# Editing a nanobody against cytochrome c oxidase assembly factor 6

Target, cytochrome c oxidase assembly factor 6 from Saccharomycetales: MGLFSSEKAEQPDMVKRSSRKVCWEARDKFFACLDKHNIEDAVKNSKEATKNCGAEEKEFEKDCVKSWVEYFKQKRANDIEKERQLKILEERGAIKLDSTTSFK

Starting nanobody (VHH): QVQLVESGGGLVQAGGSLRLSCAASGITFDILEMAWYRQDPGKQRALVARIFPNGITDYDDSVKGRFTISRDNAKNTVHLQMNSLKPEDTAVYYCNALFDDSLRDYWGQGTQVTVSS

A model of the two together, with the target as the first chain:
């Protein structure tokens, strides 16, 4: 009984393609706003993100299930930090990059 | 030709444990959202648990604290550790894989879990 739909009203159906597309479009708008305001980590800097991009954040949270919102925010912050660390490692000669490079 | 193959289902007494496994082939596993869904006869599939590439998880409220989803990107597998099983956990369980950039998902054939009292 408690595993099924009567208790899951109001959440987007992320199995359906149309719901995923709407979520991704709202995500991209929110992230574009973060870029405009130079906010890299919307989790750690949530007050600044809400202050500057609150309207976009509301639409993102409305159109995506909570786990996707959390995932995409962390992924963006981690990708930005990973690129920074990769640049540091290249500058120190600690790694070599080529067309098939992978990291461990 | 992506394939998802579930295993680990079966018959177990209430209070017991099972570990479901899903092996993925034909696809780059480390960029996928992986999930377990269940299906009761005549109903749509319902989310049980999901896990993102970075390890963030999400659970249906009825299984929190009892079930744990995990992934092994080196072996292209996702697991569902099912503890403290109840008769109402009886269902067919499906592995699901979702691309976040193509709007396409994939499903396994399902594995039966039956919990007897």

The site was largely helical, with basic R17, R20, K21 and K75 around the aromatic W24, W68, Y71 and F72 of the target. The binder's CDR2 lay against target S67, W68, E70 and Y71, while its CDR3 reached the stretch from target R17 to W24.

Both chains are numbered sequentially, without an antibody scheme, and every edit is in the binder. All structures and effects on binding here were computed, not measured.

## 1. I31L + L98N + D100P

Binder I31 had no lasting contact, L98 rested on target R20 and W68, and D100 grazed target W24, Y71, F72 and K75. The edited complex was predicted to be tighter than the starting one, and all three edits were kept.

The binder shifted. P100 settled against target W68, Y71 and F72, its backbone hydrogen-bonding to W24, and the backbone of binder S102 bonded to target R20. N98 made only faint contact and L31 still made none. A better-seated CDR3 may explain the gain.

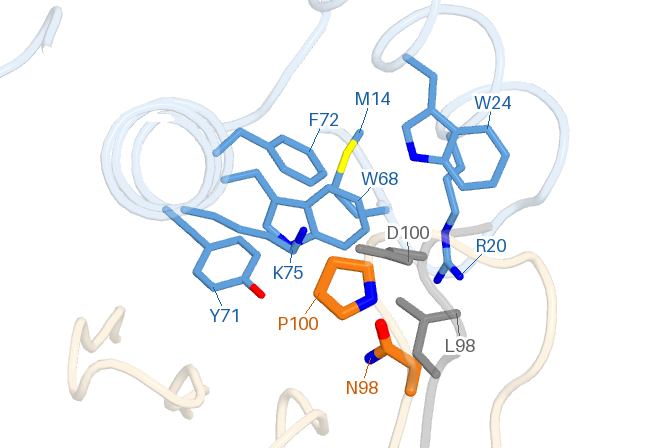
D100P and L98N near target R20, W24, W68, Y71 and F72, with old side chains gray, new ones orange and target residues blue. These views use one predicted model apiece and draw its polar contacts as dashes; the text goes by what most predictions agree on, which may be fewer bonds.

## 2. R50Y + F52Y + S102W

Binder R50 hydrogen-bonded to target S67, F52 lay across target S67, W68 and Y71, and the S102 backbone bonded to target R20. In modelling, this variant bound far less favorably than the best design so far and was dropped. It had no reliable placement, perhaps because the added aromatic bulk crowded the interface.

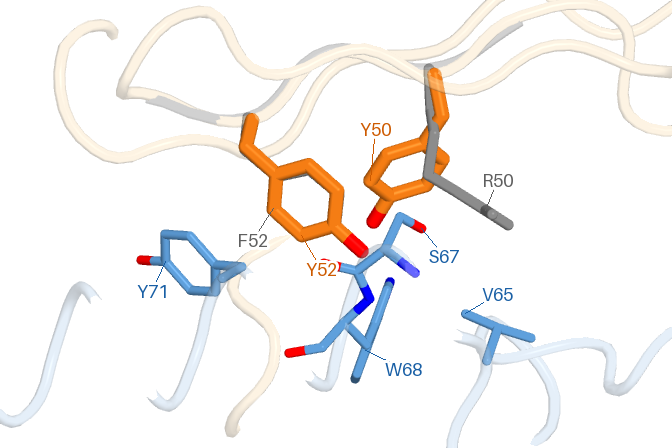
F52Y and R50Y laid onto the earlier pose, beside target S67, W68 and Y71.

## 3. R50I + N54G + P100Y

Besides R50, this design replaced binder N54, which touched target Y71 and hydrogen-bonded to Q74, and P100, which sat among the target's aromatics. The predicted effect was strongly unfavorable, and the edits were discarded. The binding mode was uncertain, though tyrosine may have been too large for the space proline filled.

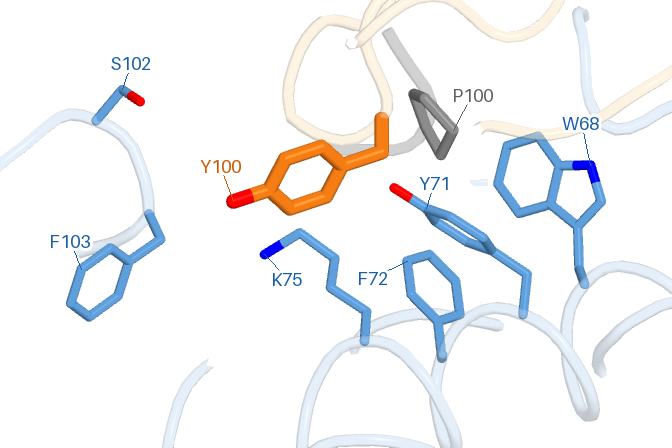
P100Y laid onto the earlier pose, near target W68, Y71, F72 and K75.

## 4. F52I + N98Y

Binder F52 covered target S67, W68 and Y71, while N98 only brushed target R20 and W68. The complex was predicted to be looser than with the best design so far, which stayed in place. No trustworthy pose emerged, but isoleucine would plausibly cover the target's rings less well than phenylalanine.

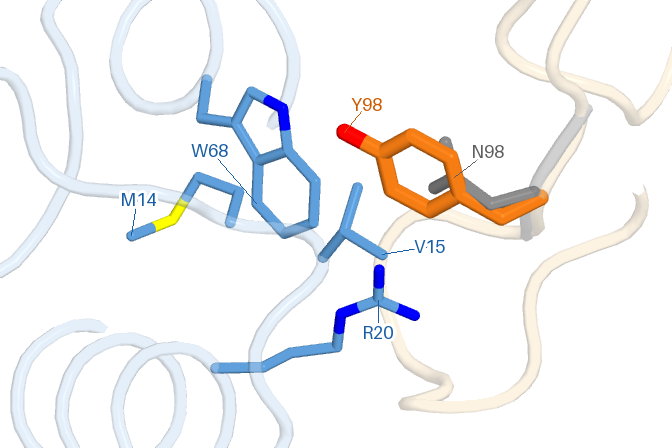
N98Y laid onto the earlier pose, near target V15, R20 and W68.

## 5. N54Y + R104N

Binder N54 contacted target Y71 and Q74, and binder R104 grazed target R20. The variant was modelled to bind about as favorably as the best design so far and was not adopted.

Y54 spread over target Y71, Q74, K75 and N78 but lacked the hydrogen bond to Q74. N104 remained marginal, and binder W107 met target V15. The wider contact may merely have offset the lost bond.

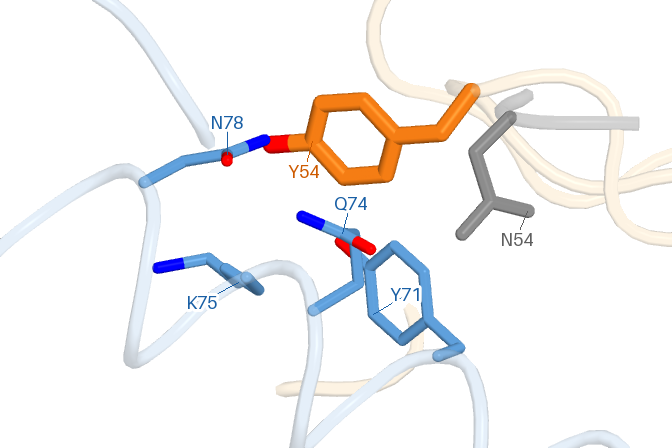
N54Y beside target Y71, Q74, K75 and N78.

## 6. F52L + D58F + F99L

Binder F52 lay on target W68 and Y71, D58 hydrogen-bonded to target S67, and F99 skimmed target R20. Together the edits were computed to be very unfavorable and were set aside. The binder could not be placed with confidence. Phenylalanine cannot replace the aspartate's hydrogen bond, which was one possible cost.

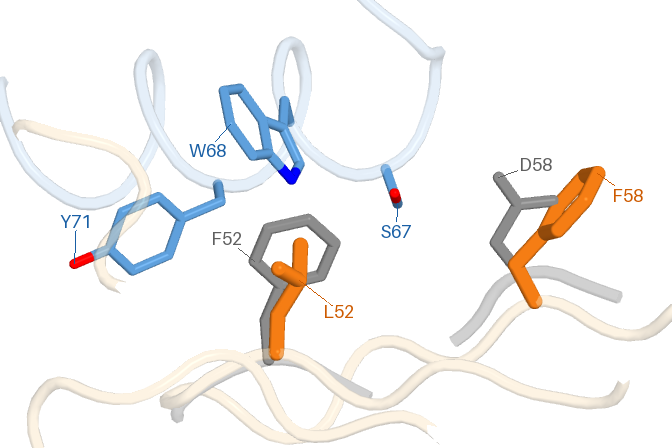
F52L and D58F near target S67, W68 and Y71.

## 7. I56Y + D58M

Binder I56 leaned on target E70 and Y71, close to where D58 held target S67. The predicted complex was much looser than with the best design so far, so neither edit was kept. Its geometry was unresolved, but a bulkier residue at 56 and the loss of the carboxylate at 58 could each have unsettled CDR2.

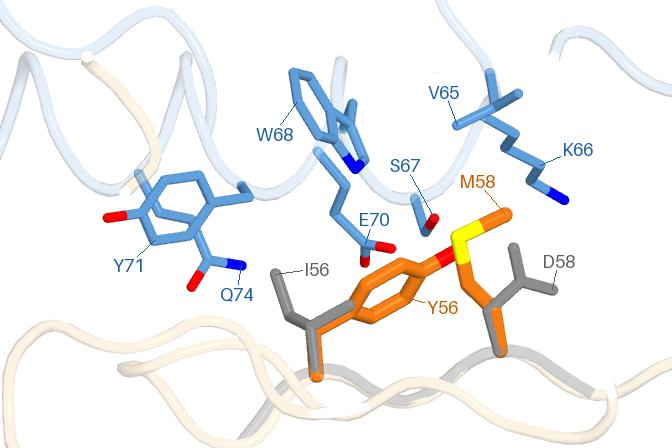
I56Y and D58M laid onto the earlier pose, near target S67, E70 and Y71.

## 8. F52Y + I56L + F99L

Binder F52 and I56 shared target Y71, and F99 lay at the fringe of target R20. Modelled binding was far less favorable, and the best design so far stood. With no dependable pose, contacts could not explain why such conservative edits cost so much. CDR2 may need a closely matched shape.

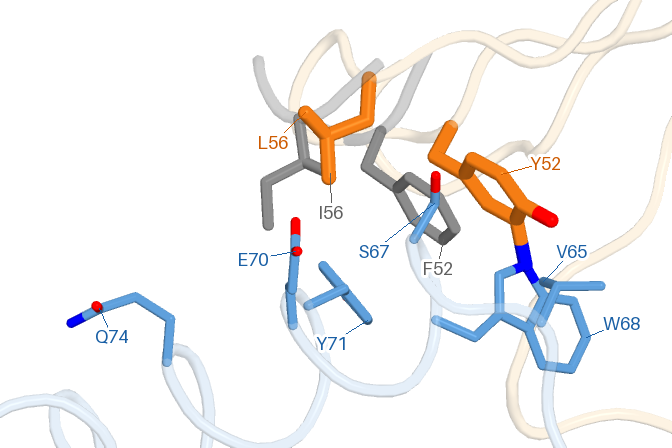
F52Y and I56L near target S67, W68, E70 and Y71.

## 9. P100D + D101G

Binder P100 nestled against target W68, Y71 and F72, and D101 formed salt bridges with target R27 and K75. The pair was predicted to be strongly unfavorable and was dropped. No clear binding mode emerged. Exchanging proline and introducing glycine at once may have left CDR3 too flexible, besides removing the D101 salt bridges.

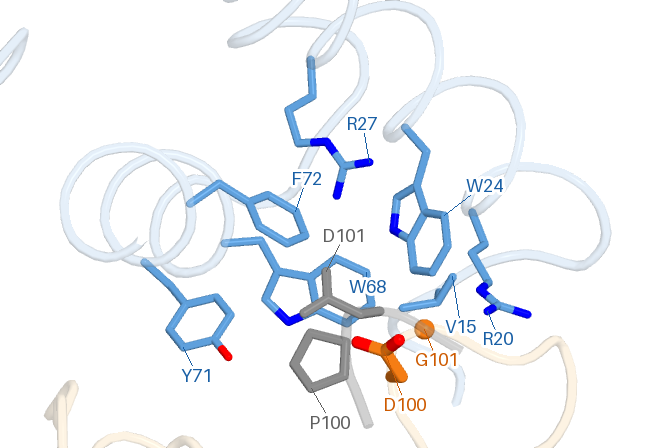
P100D and D101G near target W24, R27, Y71 and F72.

## 10. E33L + R50L

Binder E33 now only grazed target W68, and R50 hydrogen-bonded to target S67. The complex was predicted to be far tighter, and this became the best design so far.

L33 lay against target W68, L50 lightly touched S67 and W68, and binder A46 met target F4. Replacing two charged side chains with leucines probably gave the tryptophan a more suitable nonpolar surface, with less cost in stripping away water. The R50 hydrogen bond was evidently dispensable here, so the companion edits or the choice of replacement may have sunk designs 2 and 3.

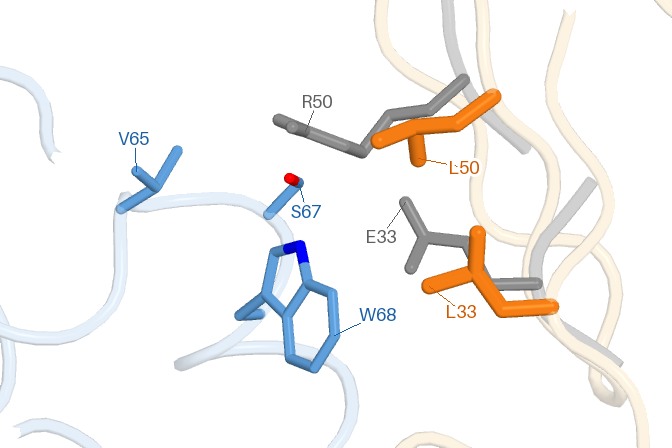
R50L and E33L beside target V65, S67 and W68.

## 11. L32G + F99G

Binder L32 had no persistent target contact, while the F99 backbone now hydrogen-bonded to target R20. In modelling, the variant bound far less favorably than the best design so far and was rejected. Its placement was uncertain. Glycine could still make a backbone bond, so the likelier cost was lost side-chain support for the loops.

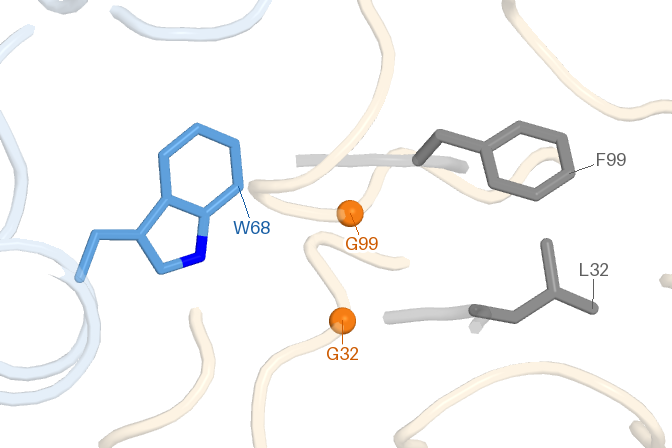
F99G and L32G near target W68.

## 12. D58E + S102I

Binder D58 hydrogen-bonded to target S67, and the S102 backbone to target R20. The computed effect was very unfavorable, and neither edit went forward.

The pose moved, and binder A46 left target F4. I102 preserved the backbone bond, whereas E58 touched target S67 without bonding to it. Since the charge was unchanged, aspartate's shorter reach may be what suits this spot, though isoleucine could share the blame.

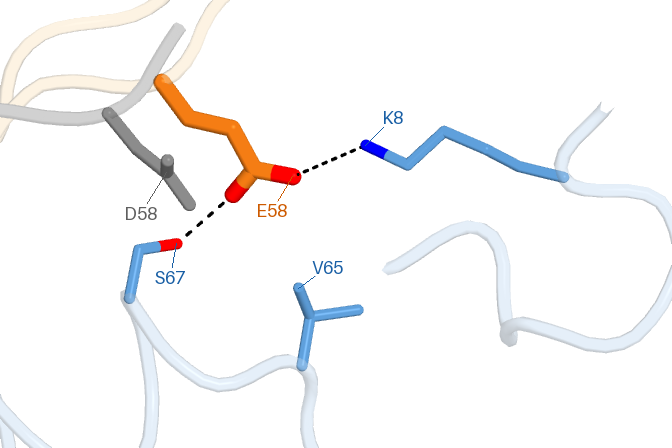
D58E near target K8, V65 and S67.

## 13. L33I + P100D

Binder L33 rested on target W68, and P100 on target Y71 and F72, with its backbone bonded to W24. The complex was predicted to be tighter than with the best design so far, and both edits were carried forward.

I33 stayed on target W68. The restored D100 kept the backbone bond and the contact with both rings, hydrogen-bonded to target Y71 and reached K75. Binder D105 regained a salt bridge to target R20. Against that, binder A46 lost target F4, F99 its bond to R20, and D101 its bridge to R27.

An acid plausibly suits this basic surrounding. P100D had also appeared in design 9, so its value may depend on keeping D101 or on the changes at binder positions 33 and 50.

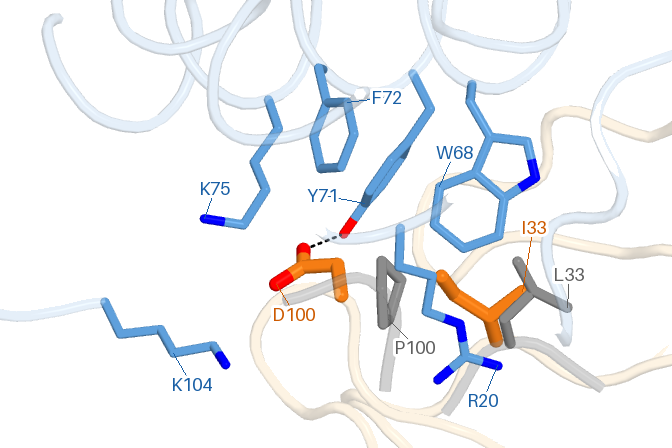
P100D and L33I near target W68, Y71, F72 and K75.

## 14. F52P + N54R + D105M

Binder F52 and N54 both touched target Y71, and D105 paired with target R20. Modelled binding was far less favorable than for the best design so far, which was retained. There was no credible pose to inspect, but losing an aromatic ring and an ion pair while adding positive charge near a basic surface could all have hurt.

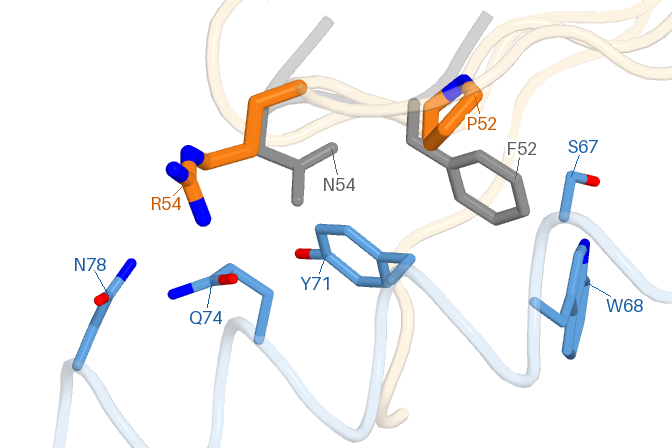
N54R and F52P near target W68, Y71, Q74 and N78.

## 15. N54D + N98L

Binder N54 lay against target Y71, and N98 now rested on target R20. The predicted effect was unfavorable, and the pair was dropped.

D54 still touched target Y71, and L98 added contact with W68. The backbone bond to target R20 passed from binder S102 to L103. These contacts did not clearly explain the decline, although design 1 had also favored the variant carrying asparagine at 98.

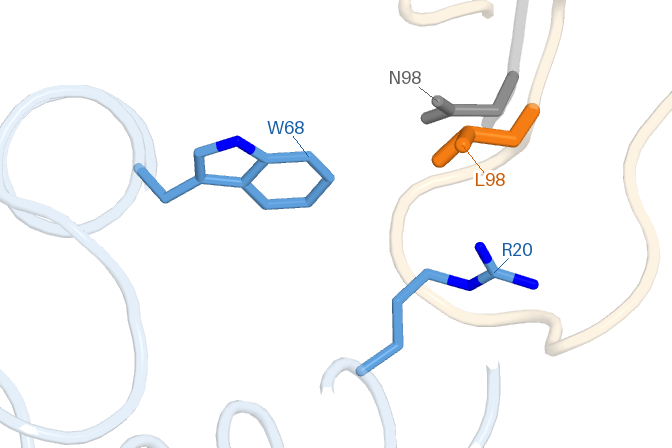
N98L beside target R20 and W68.

## 16. N54D + T57P + L103G

Binder N54 touched target Y71, T57 had no stable contact, and L103 sat among target R17, R20, K21 and W24. The complex was predicted to be much looser than with the best design so far, and the edits were discarded. The pose was ill defined. Glycine probably gave up the leucine's anchoring, and proline may have distorted CDR2.

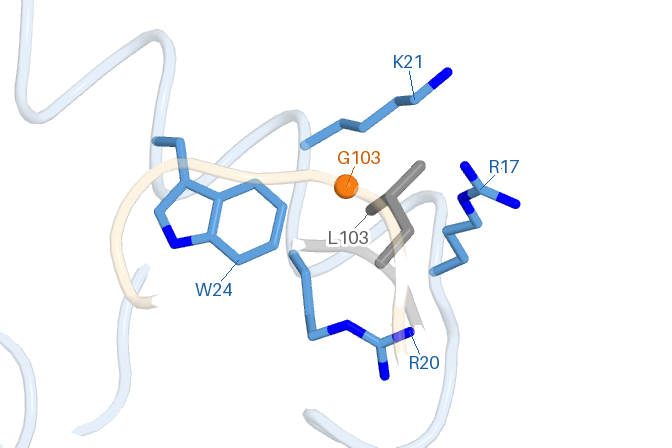
L103G near target R17, R20, K21 and W24.

## 17. D101Y + L103G

Binder D101 now formed a salt bridge with target K104, while L103 occupied its niche beside target W24. The modelled variant bound far less favorably and was not kept.

Y101 only brushed target W24, G103 scarcely reached R17 and W24, and binder S102 lost its bond to target R20. Without the charge and the leucine, CDR3 appeared to lose much of its hold.

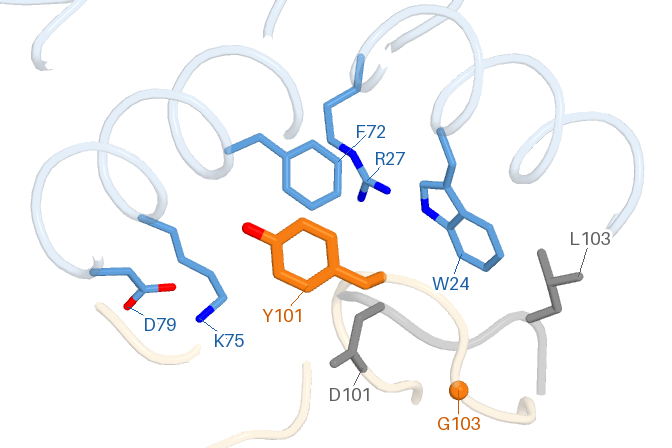
L103G and D101Y near target W24, R27 and K75, with the old binder laid onto the new pose.

## 18. I56E + L103M + D105Y

Binder I56 lay on target E70 and Y71, L103 spanned target R17 to W24, and D105 paired with target R20. The combination was computed to be strongly unfavorable and was rejected.

The binder shifted. E56 lost steady contact, perhaps repelled by target E70. M103 retained only target K21 and W24, and Y105 touched R20 without a salt bridge. Binder D100 also left target F72, and S102 lost its backbone bond, suggesting that the disturbance spread along CDR3.

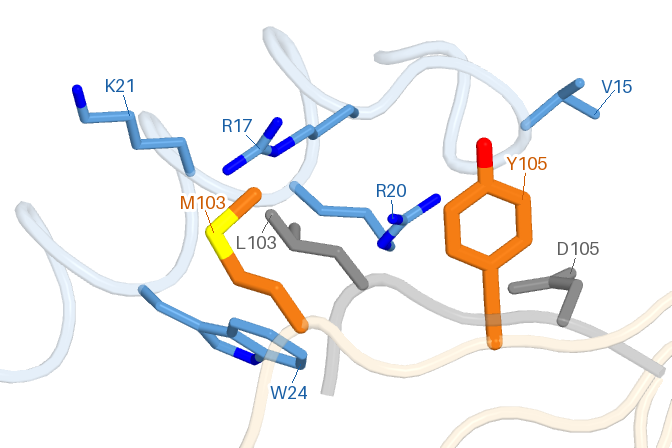
L103M and D105Y near target R17, R20, K21 and W24.

## The best design and what the target wants

Design 13 was the best overall, with a confidently modelled interface and far better predicted binding than the start. Its net edits were I31L + E33I + R50L + L98N.

Final sequence: QVQLVESGGGLVQAGGSLRLSCAASGITFDLLIMAWYRQDPGKQRALVALIFPNGITDYDDSVKGRFTISRDNAKNTVHLQMNSLKPEDTAVYYCNANFDDSLRDYWGQGTQVTVSS

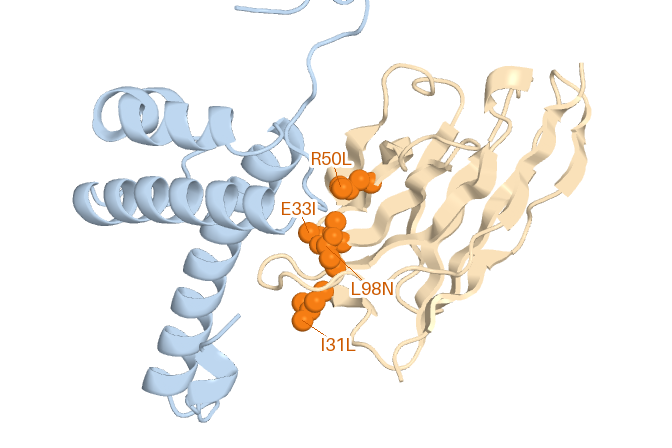
The final complex, with the target pale blue, the binder pale orange and side chains that differ from the start as orange spheres.

No edit was tried alone, so preferences at individual positions remain inferences. Around target W68 and Y71, the predictions favored a fitted nonpolar surface: leucine or isoleucine at binder 33, leucine at 50, phenylalanine at 52 and isoleucine at 56. Beside it they favored the short aspartate at binder 58, hydrogen-bonded to target S67. Binder 54 appeared to tolerate tyrosine as well as asparagine.

Along the basic part of the site, the predictions favored acids at binder 100, 101 and 105, although proline also served at 100. They also favored asparagine at binder 98, serine at 102 with its backbone bonded to target R20, and leucine at 103 between target W24 and the long side chains of R17, R20 and K21.

They argued against charged side chains next to target W68, glycines in CDR3, removing the acids at binder 101 and 105, and replacing binder F52, I56, D58 or L103, even with close chemical relatives.